# Substitutions in a minibinder against a DUF6950 domain protein

A leucine in a helix near the N-terminus marks the site studied on the target, a DUF6950 domain-containing protein from Sphingomonadales. The binder has 71 residues. Every structure and outcome here reflects how a prediction model sees the interface, and none comes from an experiment.

Target: MTLADRARATGTVIERFRDKPFAWDTTGNCIHLSHKQAKALKVKVPTVPKFRTPLGARKALKKMGFDTLEGLMDSMFPRIAPARMIVGDIGMVPGEAPFNALVVSVGGGKVVGWHGADLSRLQNIALSKADFVAAWAVGRLPL

Starting design: MSEKIALSDLSESDRAFVEKYAKEKGFEIVSVSSVDIEEDPGAKTIQFKSPSGKFEQMHMSNGKYAVLPIR

Structure prediction before any mutation:
């Protein structure tokens, strides 16, 4: 998959979610965003389990065999330094319990996700303005 | 991984295309970066800024490109 193909696929995913408010009981959350992103880049990933609340999502994660969202991400993608993200990669920033927030790299030193004071839509975040917990290469490096 | 480079480091055809695109849209060219991706040597990302201050990115590889608005 070329850089242009990654960017096109990523743009399609972002536009699907751009105006969705953050919610645990809809697809408008970072778990579904990240799942669609991985599928758009042709990575084989498990089906998102059903949940309607943050606690329901944590229970579903444990039922899949993972204690943390970071652990699940590590099972699917190689971990990289946040500064090494390119368009289509996924990062993690601090979030409200029980989960840190997943964000999608758009390249050019920027990520997109539900973050900050306004969760009514996806926000653009400069890489230099966010504290990254982790980042992963999506569909481009061997696991 | 990406590395900031000069606009003059693009091939003549890529630079002409990028400059034409920016002129047609009234955009400022803010940065050019090389992107290291295994399947796509010579990949580039160009960041533009609109007159209203919004950003847009062009991702170029092997005669293909995609534009990603950053709103």
């Amino acid at each position: 998959m070329t850089l242009a193909d990654r960017a096109r696929a990523t743009g399609t995913v972002i536009e699907r979610f751009r105006d969705k408010p953050f919610a645990w009981d809809t697809t408008g959350n970072c778990i579904h965003l990240s799942h669609k992103q991985a599928k758009a880049l042709k990575v084989k990933v498990p089906t998102v389990p059903k949940f309607r609340t943050p606690l329901g999502a944590r229970k579903a994660l444990k039922k899949m065999g993972f204690d943390t969202l970071e652990g699940l991400m590590d099972s699917m993608f190689p971990r990289i330094a946040p500064a090494r993200m390119i368009v289509g990669d996924i990062g993690m920033v601090p979030g409200e319990a029980p989960f840190n927030a997943l964000v999608v790299s758009v390249g050019g030193g920027k990520v997109v996700g539900w973050h900050g004071a306004d969760l009514s839509r996806l926000q653009n975040i400069a890489l230099s303005k966010a504290d990254f917990v982790a980042a992963w290469a999506v569909g481009r490096l061997p696991l | 991984m990406s590395e900031k480079i000069a606009l003059s480091d693009l091939s003549e055809s890529d630079r002409a295309f990028v400059e034409k695109y920016a002129k047609e849209k009234g955009f400022e060219i803010v940065s050019v970066s090389s992107v290291d991706i295994e399947e796509d040597p010579g990949a580039k990302t160009i960041q533009f800024k609109s007159p209203s201050g919004k950003f847009e990115q062009m991702h170029m590889s092997n005669g293909k490109y995609a534009v990603l608005p950053i709103r």

That leucine, target Leu3, initially meets binder Val35, Asp40, Ala43 and His59. The binder's last two strands also cover target Ala7, Arg8, Val106 and Gly107. Each variant is built on and compared with the working design, the best so far.

## 1. D40A+K44R

This variant is predicted to bind worse. Binder Asp40 lies against target Thr2 and hydrogen-bonds to the Leu3 backbone, whereas alanine only grazes Leu3. Position 44 is marginal as either lysine or arginine, so the lost hydrogen bond is the likelier cause.

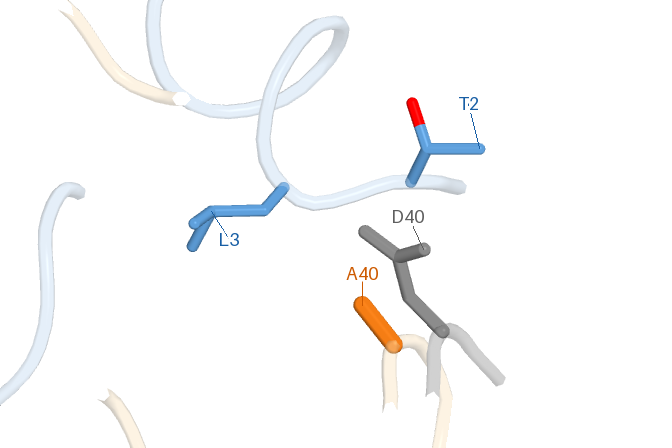
D40A beside target Thr2 and Leu3, with the old side chain gray, the new one orange and target residues blue. These views use one predicted model apiece and draw its polar contacts as dashes; the text follows the consensus of the predictions, so the two can differ.

## 2. E39K+K64H

Predicted binding is far worse, and the model cannot place the binder reliably. Binder Glu39 only brushes target Met1, as Lys64 does target Ala4 and Asp5. Both substitutions alter charge, but such faint contacts do not explain the result.

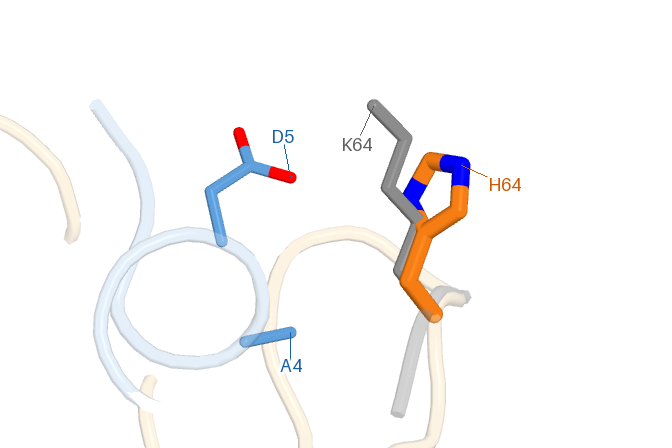
K64H overlaid on the earlier pose, near target Ala4 and Asp5.

## 3. E39D+D40R

The pair is predicted to bind far worse, with no dependable pose. E39D merely shortens a peripheral acid. D40R removes a carboxylate suited to accepting backbone hydrogen bonds at the start of the target's helix, and is the more plausible culprit.

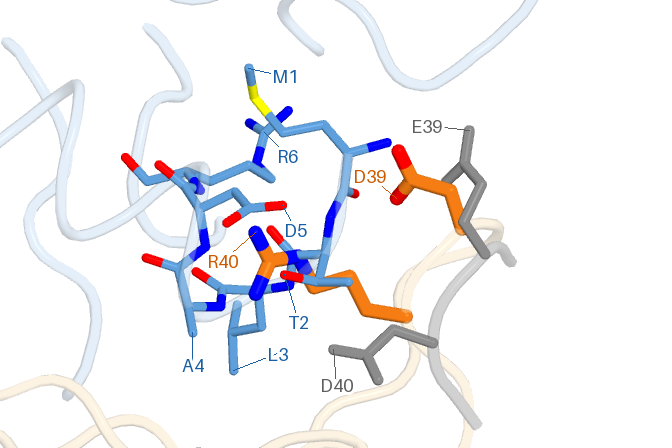
D40R and E39D overlaid on the earlier pose, beside target Met1 through Arg6.

## 4. I37P+Q57D

The model predicts far worse binding and settles on no clear arrangement. Binder Ile37 normally rests on target Ile86, and Gln57 hydrogen-bonds to the target's Gly107 backbone. Proline may distort the loop, while aspartate is shorter than glutamine and lacks its donor group.

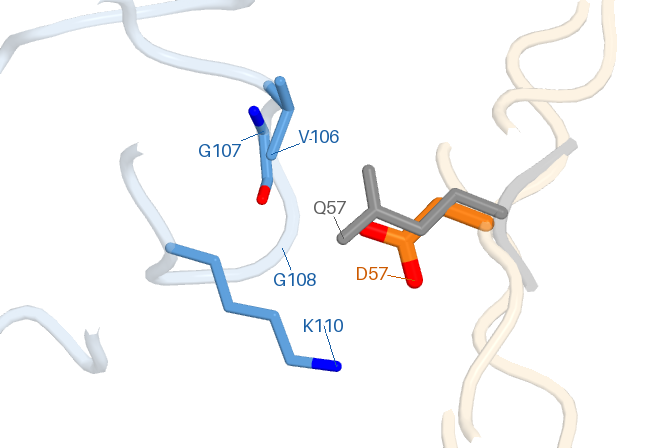
Q57D near target Val106, Gly107, Gly108 and Lys110.

## 5. M1Q+H59S

This design is expected to bind worse. Binder His59, in the fourth strand, contacts target Leu3, Ala7 and Val87 and hydrogen-bonds to the Val106 backbone. Serine reaches only Leu3, probably leaving this nonpolar pocket underfilled. Binder Gln1 gains packing on target Arg84, but the pair still loses ground.

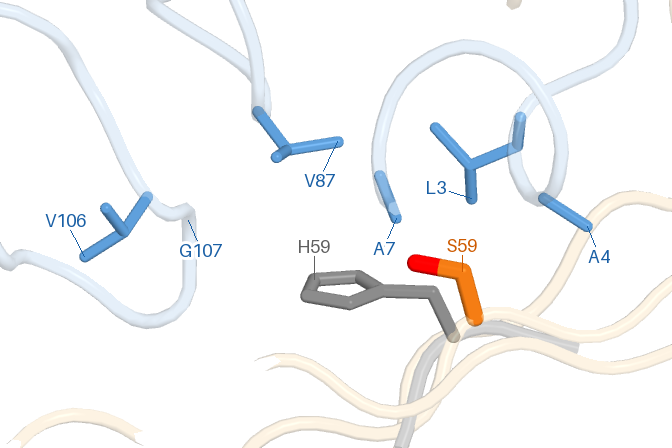
H59S among target Leu3, Ala7, Val87 and Val106.

## 6. E39D+Q57Y

Binding is predicted to be far worse, and the pose is uncertain. Tyrosine replaces the binder glutamine that lies against target Gly107, where a rigid ring may fit poorly. The accompanying change at peripheral position 39 prevents a firm assignment.

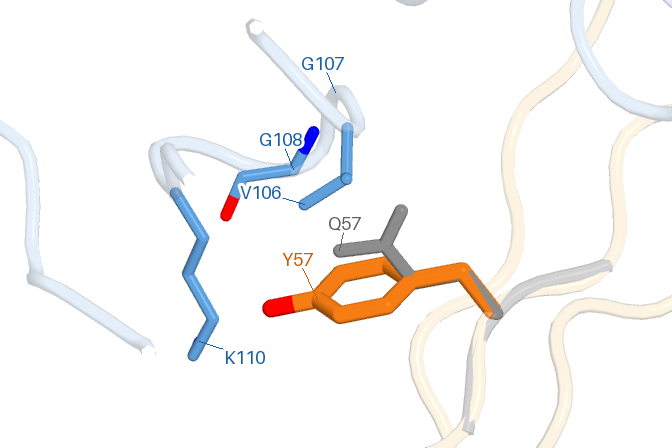
Q57Y overlaid on the earlier pose, beside target Val106, Gly107 and Gly108.

## 7. I37L+H59F

The variant is predicted to bind far better and becomes the working design. At binder position 37, leucine leaves target Ile86 for Leu3, Arg6 and Arg140. Phe59 keeps histidine's contacts with target Leu3, Ala7 and Val87 but gives up the hydrogen bond, and binder Ser61 now meets target Thr2. Closer nonpolar packing around Leu3 is a reasonable explanation, although neither substitution can be credited alone.

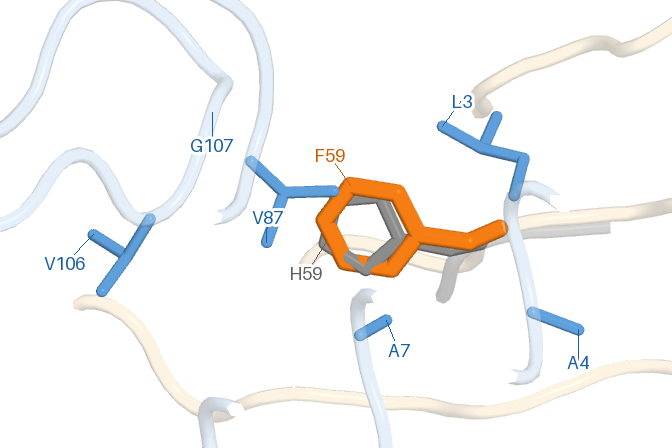
H59F among target Leu3, Ala7, Val87 and Val106.

## 8. D40W+I70S

Far worse binding is predicted, with no trustworthy placement. Tryptophan puts a bulky ring where binder Asp40 bonds to the target's Leu3 backbone. Serine removes the nonpolar bulk that binder Ile70 sets against target Val106 and Lys110. Either change could be responsible.

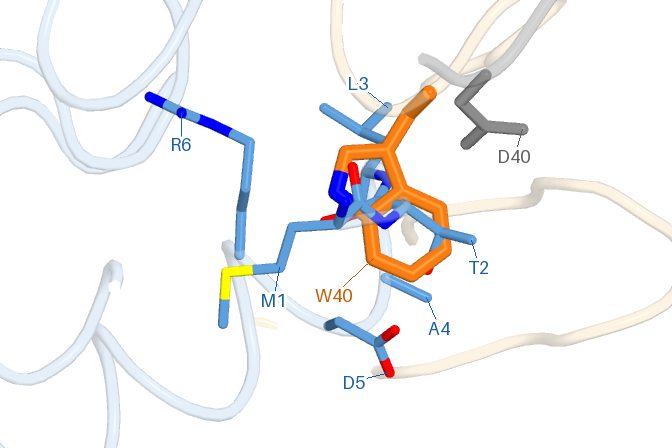
D40W overlaid on the earlier pose, beside target Met1 through Arg6.

## 9. T45Q+L68I

This pair is predicted to bind better, and both substitutions join the working design. In the binder's last strand, Leu68 contacts only target Val106, whereas isoleucine also reaches Ala7, Thr10 and Gly11. Branching nearer the backbone may suit these small helix residues. Binder Gln45 meets target Gly107, where threonine has no stable contact, so both changes may contribute. Binder Gln57 also regains its bond to Gly107, lost in variant 7.

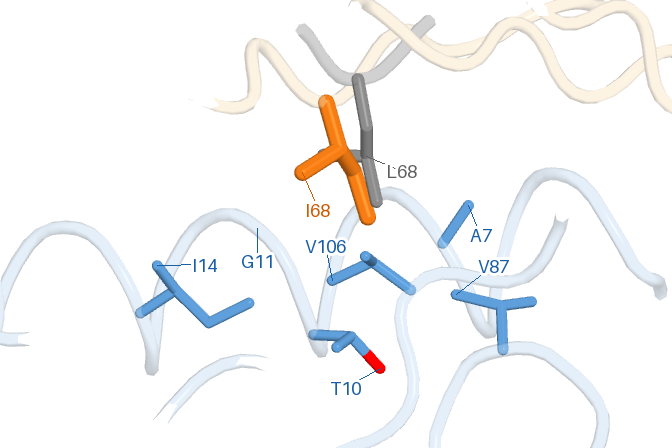
L68I beside target Ala7, Thr10, Gly11 and Val106.

## 10. F59R+R71I

The prediction is for far worse binding, without a credible pose. Arginine at binder position 59 would bring a charge among target Leu3, Ala7 and Val87, which is probably costly. Isoleucine at the binder's C-terminus also cannot form Arg71's salt bridge with target Glu15.

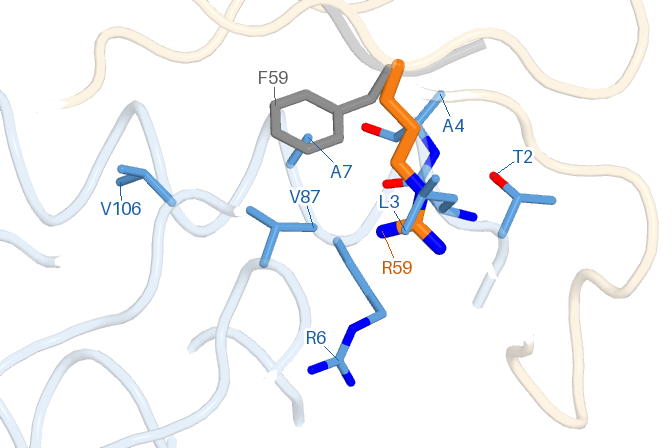
F59R overlaid on the earlier pose, among target Leu3, Ala7, Val87 and Val106.

## 11. Q45K+F55I

This variant is expected to bind far worse. Binder Gln45 lies on target Gly107 and Phe55 on target Lys110, and neither replacement holds a lasting contact. The new lysine may be unwelcome near Lys110, and isoleucine offers no flat ring for that residue's long side chain.

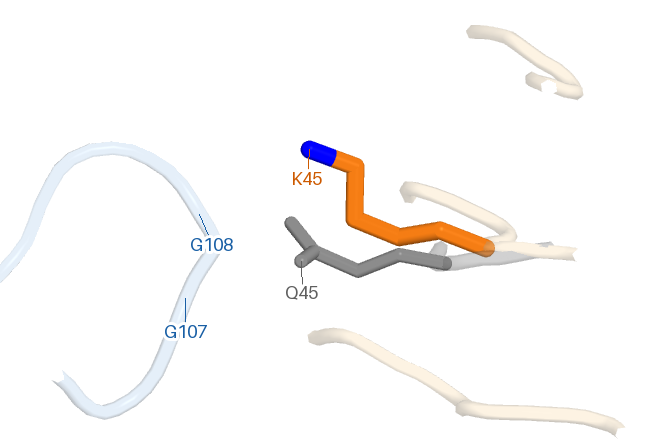
Q45K near target Gly107 and Gly108.

## 12. A43L+I70V

Modelled binding is far worse, and the binder's position is unresolved. Binder Ala43 abuts target Leu3, where leucine may be too large. Valine shortens the side chain that spans target Val106 and Asn124. The effects cannot be separated.

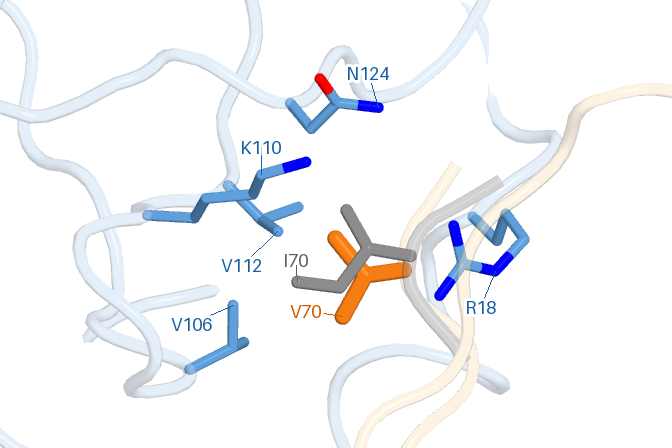
I70V near target Val106, Lys110 and Asn124.

## 13. A66I+R71K

The design is predicted to bind far worse. Binder Lys71 keeps the positive charge but loses the salt bridge to target Glu15 and the backbone bond to Asn124. Ile66 meets target Ala4 and Arg8 as alanine does, yet neighboring binder Tyr65 loses its backbone bond to Arg8. The added bulk may lift the strand off the helix.

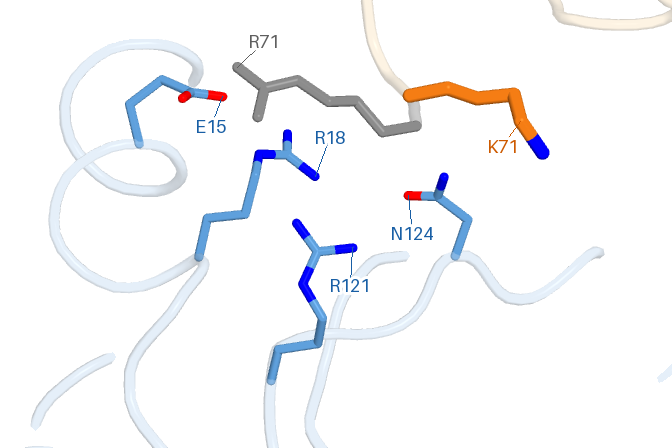
R71K near target Glu15, Arg18 and Asn124.

## 14. I68K+R71Q

Far worse binding is the predicted outcome. Binder Lys68 only skims target Ala7 and Gly11, giving up isoleucine's packing on Thr10 and Val106, probably because a charge suits this patch poorly. Binder Gln71 loses the Glu15 salt bridge, and binder positions 45, 55 and 57 lose their usual contacts too.

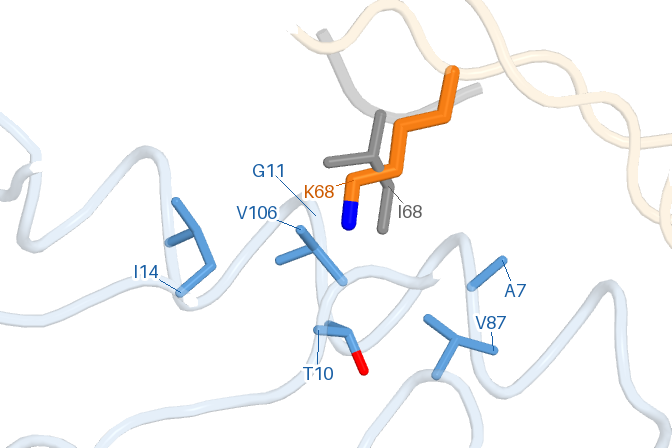
I68K beside target Ala7, Thr10, Gly11 and Val106.

## 15. L37I+Q57I

These substitutions are predicted to make binding worse. Restored to isoleucine, binder position 37 returns to target Ile86 and leaves Thr2, Leu3, Arg6 and Arg140. Binder Ile57 rests on target Gly107 and Gly108 but cannot make glutamine's hydrogen bond. The result is consistent with a benefit from Leu37 without isolating it.

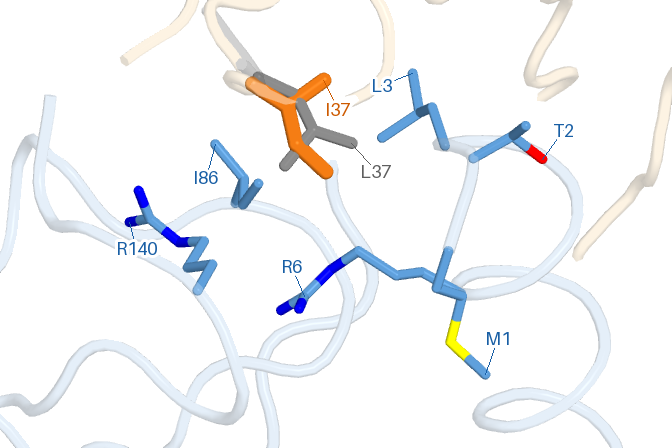
L37I among target Thr2, Leu3, Arg6, Ile86 and Arg140.

## 16. F55E+F59V

The variant is predicted to bind far worse, even though binder Glu55 forms a salt bridge with target Lys110. Binder Val59 touches target Leu3, Ala4 and Ala7 but falls short of Val87, and binder Ile68 loses Thr10 and Gly11. As with serine, a small side chain at 59 appears to underfill the pocket.

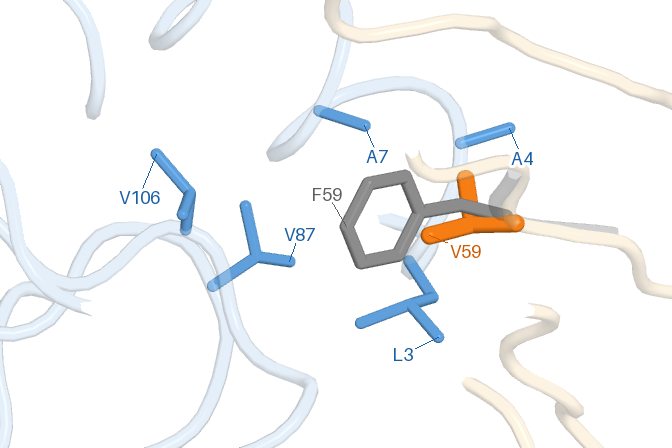
F59V among target Leu3, Ala4, Ala7 and Val87.

## 17. E39D+R71M

Predicted binding is about the same, so the working design stays. Binder Met71 gives up the salt bridge to target Glu15, but sheds a like-charge pairing with Arg18 and lies along Arg18, Val112 and Leu122. Binder Asp39 hydrogen-bonds to the target's Met1 backbone. Its apparent tolerance here points toward D40R and Q57Y as the causes in variants 3 and 6.

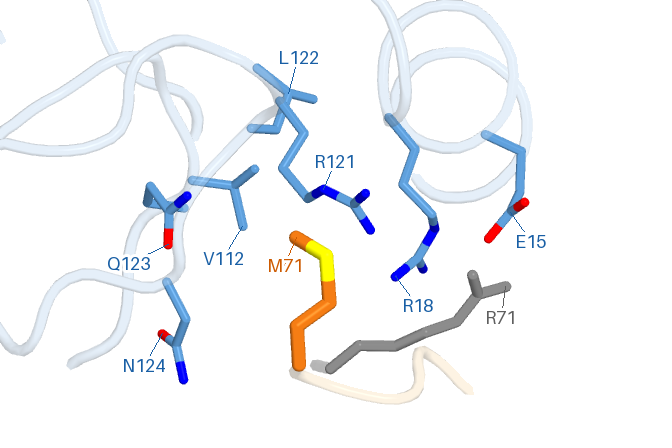
R71M near target Glu15, Arg18, Val112 and Leu122.

## 18. F59Y+R71Q

This pair is predicted to bind about as well as the working design and is not adopted. Binder Tyr59 keeps the ring's contacts with target Leu3, Ala7 and Val87 and adds a hydrogen bond to the Val106 backbone. Binder Gln71 retains only packing on target Arg18. A gain may offset a loss, but the result suggests that I68K does most of the damage in variant 14.

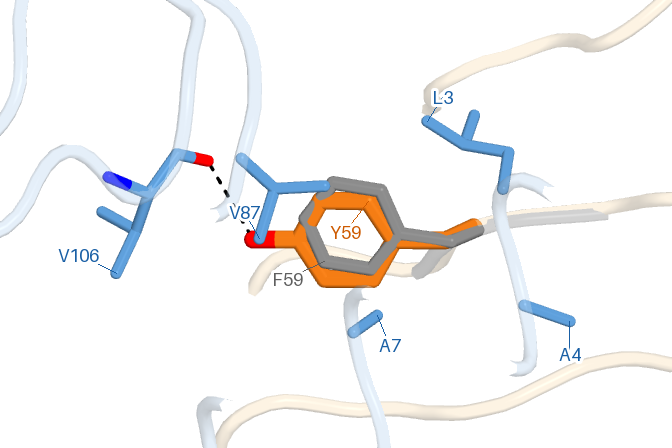
F59Y among target Leu3, Ala7, Val87 and Val106.

## 19. Y65A+I68D

The model expects far worse binding. Binder Ala65 preserves the backbone bond to target Arg8, which needs no tyrosine ring. Binder Asp68 abandons target Ala7, Thr10, Gly11 and Val106 for a salt bridge with Lys110, and Arg71 loses its pairing with target Glu15. As with lysine, a charge at 68 seems a poor exchange for nonpolar packing.

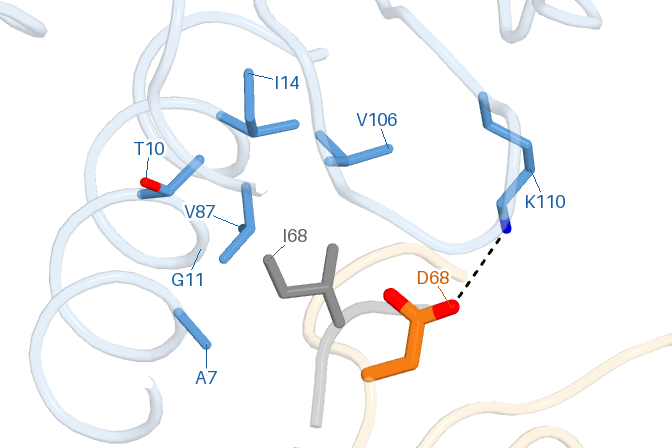
I68D near target Ala7, Thr10, Val106 and Lys110.

## The final design

Variant 9, carrying I37L+T45Q+H59F+L68I, is the best overall. It is predicted to bind far better than the starting design, with a confidently modelled interface.

Final design: MSEKIALSDLSESDRAFVEKYAKEKGFEIVSVSSVDLEEDPGAKQIQFKSPSGKFEQMFMSNGKYAVIPIR

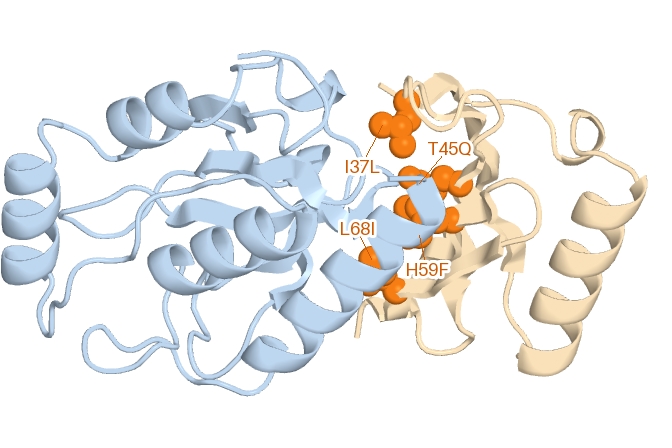
The final complex, with the target pale blue, the binder pale orange and substituted side chains as orange spheres.

## What the predictions favor

Because every variant changes two residues, preferences at single positions are inferences. The predictions chiefly favor nonpolar packing on the target's first helix and on neighboring Val87 and Val106. Binder position 59 suits phenylalanine or tyrosine against target Leu3, Ala7 and Val87. Leucine at 37 covers target Leu3 and Arg6, and isoleucine at 68 spans target Ala7, Thr10, Gly11 and Val106.

Around this core, the favored binder keeps Asp40 bonded to the target's Leu3 backbone, glutamines at 45 and 57 beside target Gly107, Phe55 on target Lys110 and Ile70 on target Val106. Alanines at 43 and 66 appear to suit the close approach to the helix. Position 71 is more permissive, as variants with methionine or glutamine there can match the final design without the Glu15 salt bridge.

The predictions disfavor charges at 59 or 68, small side chains at 59, extra bulk at 43 or 66, and replacement of Asp40 or Gln57. Neither variant that gains a salt bridge to target Lys110 makes up for its lost packing.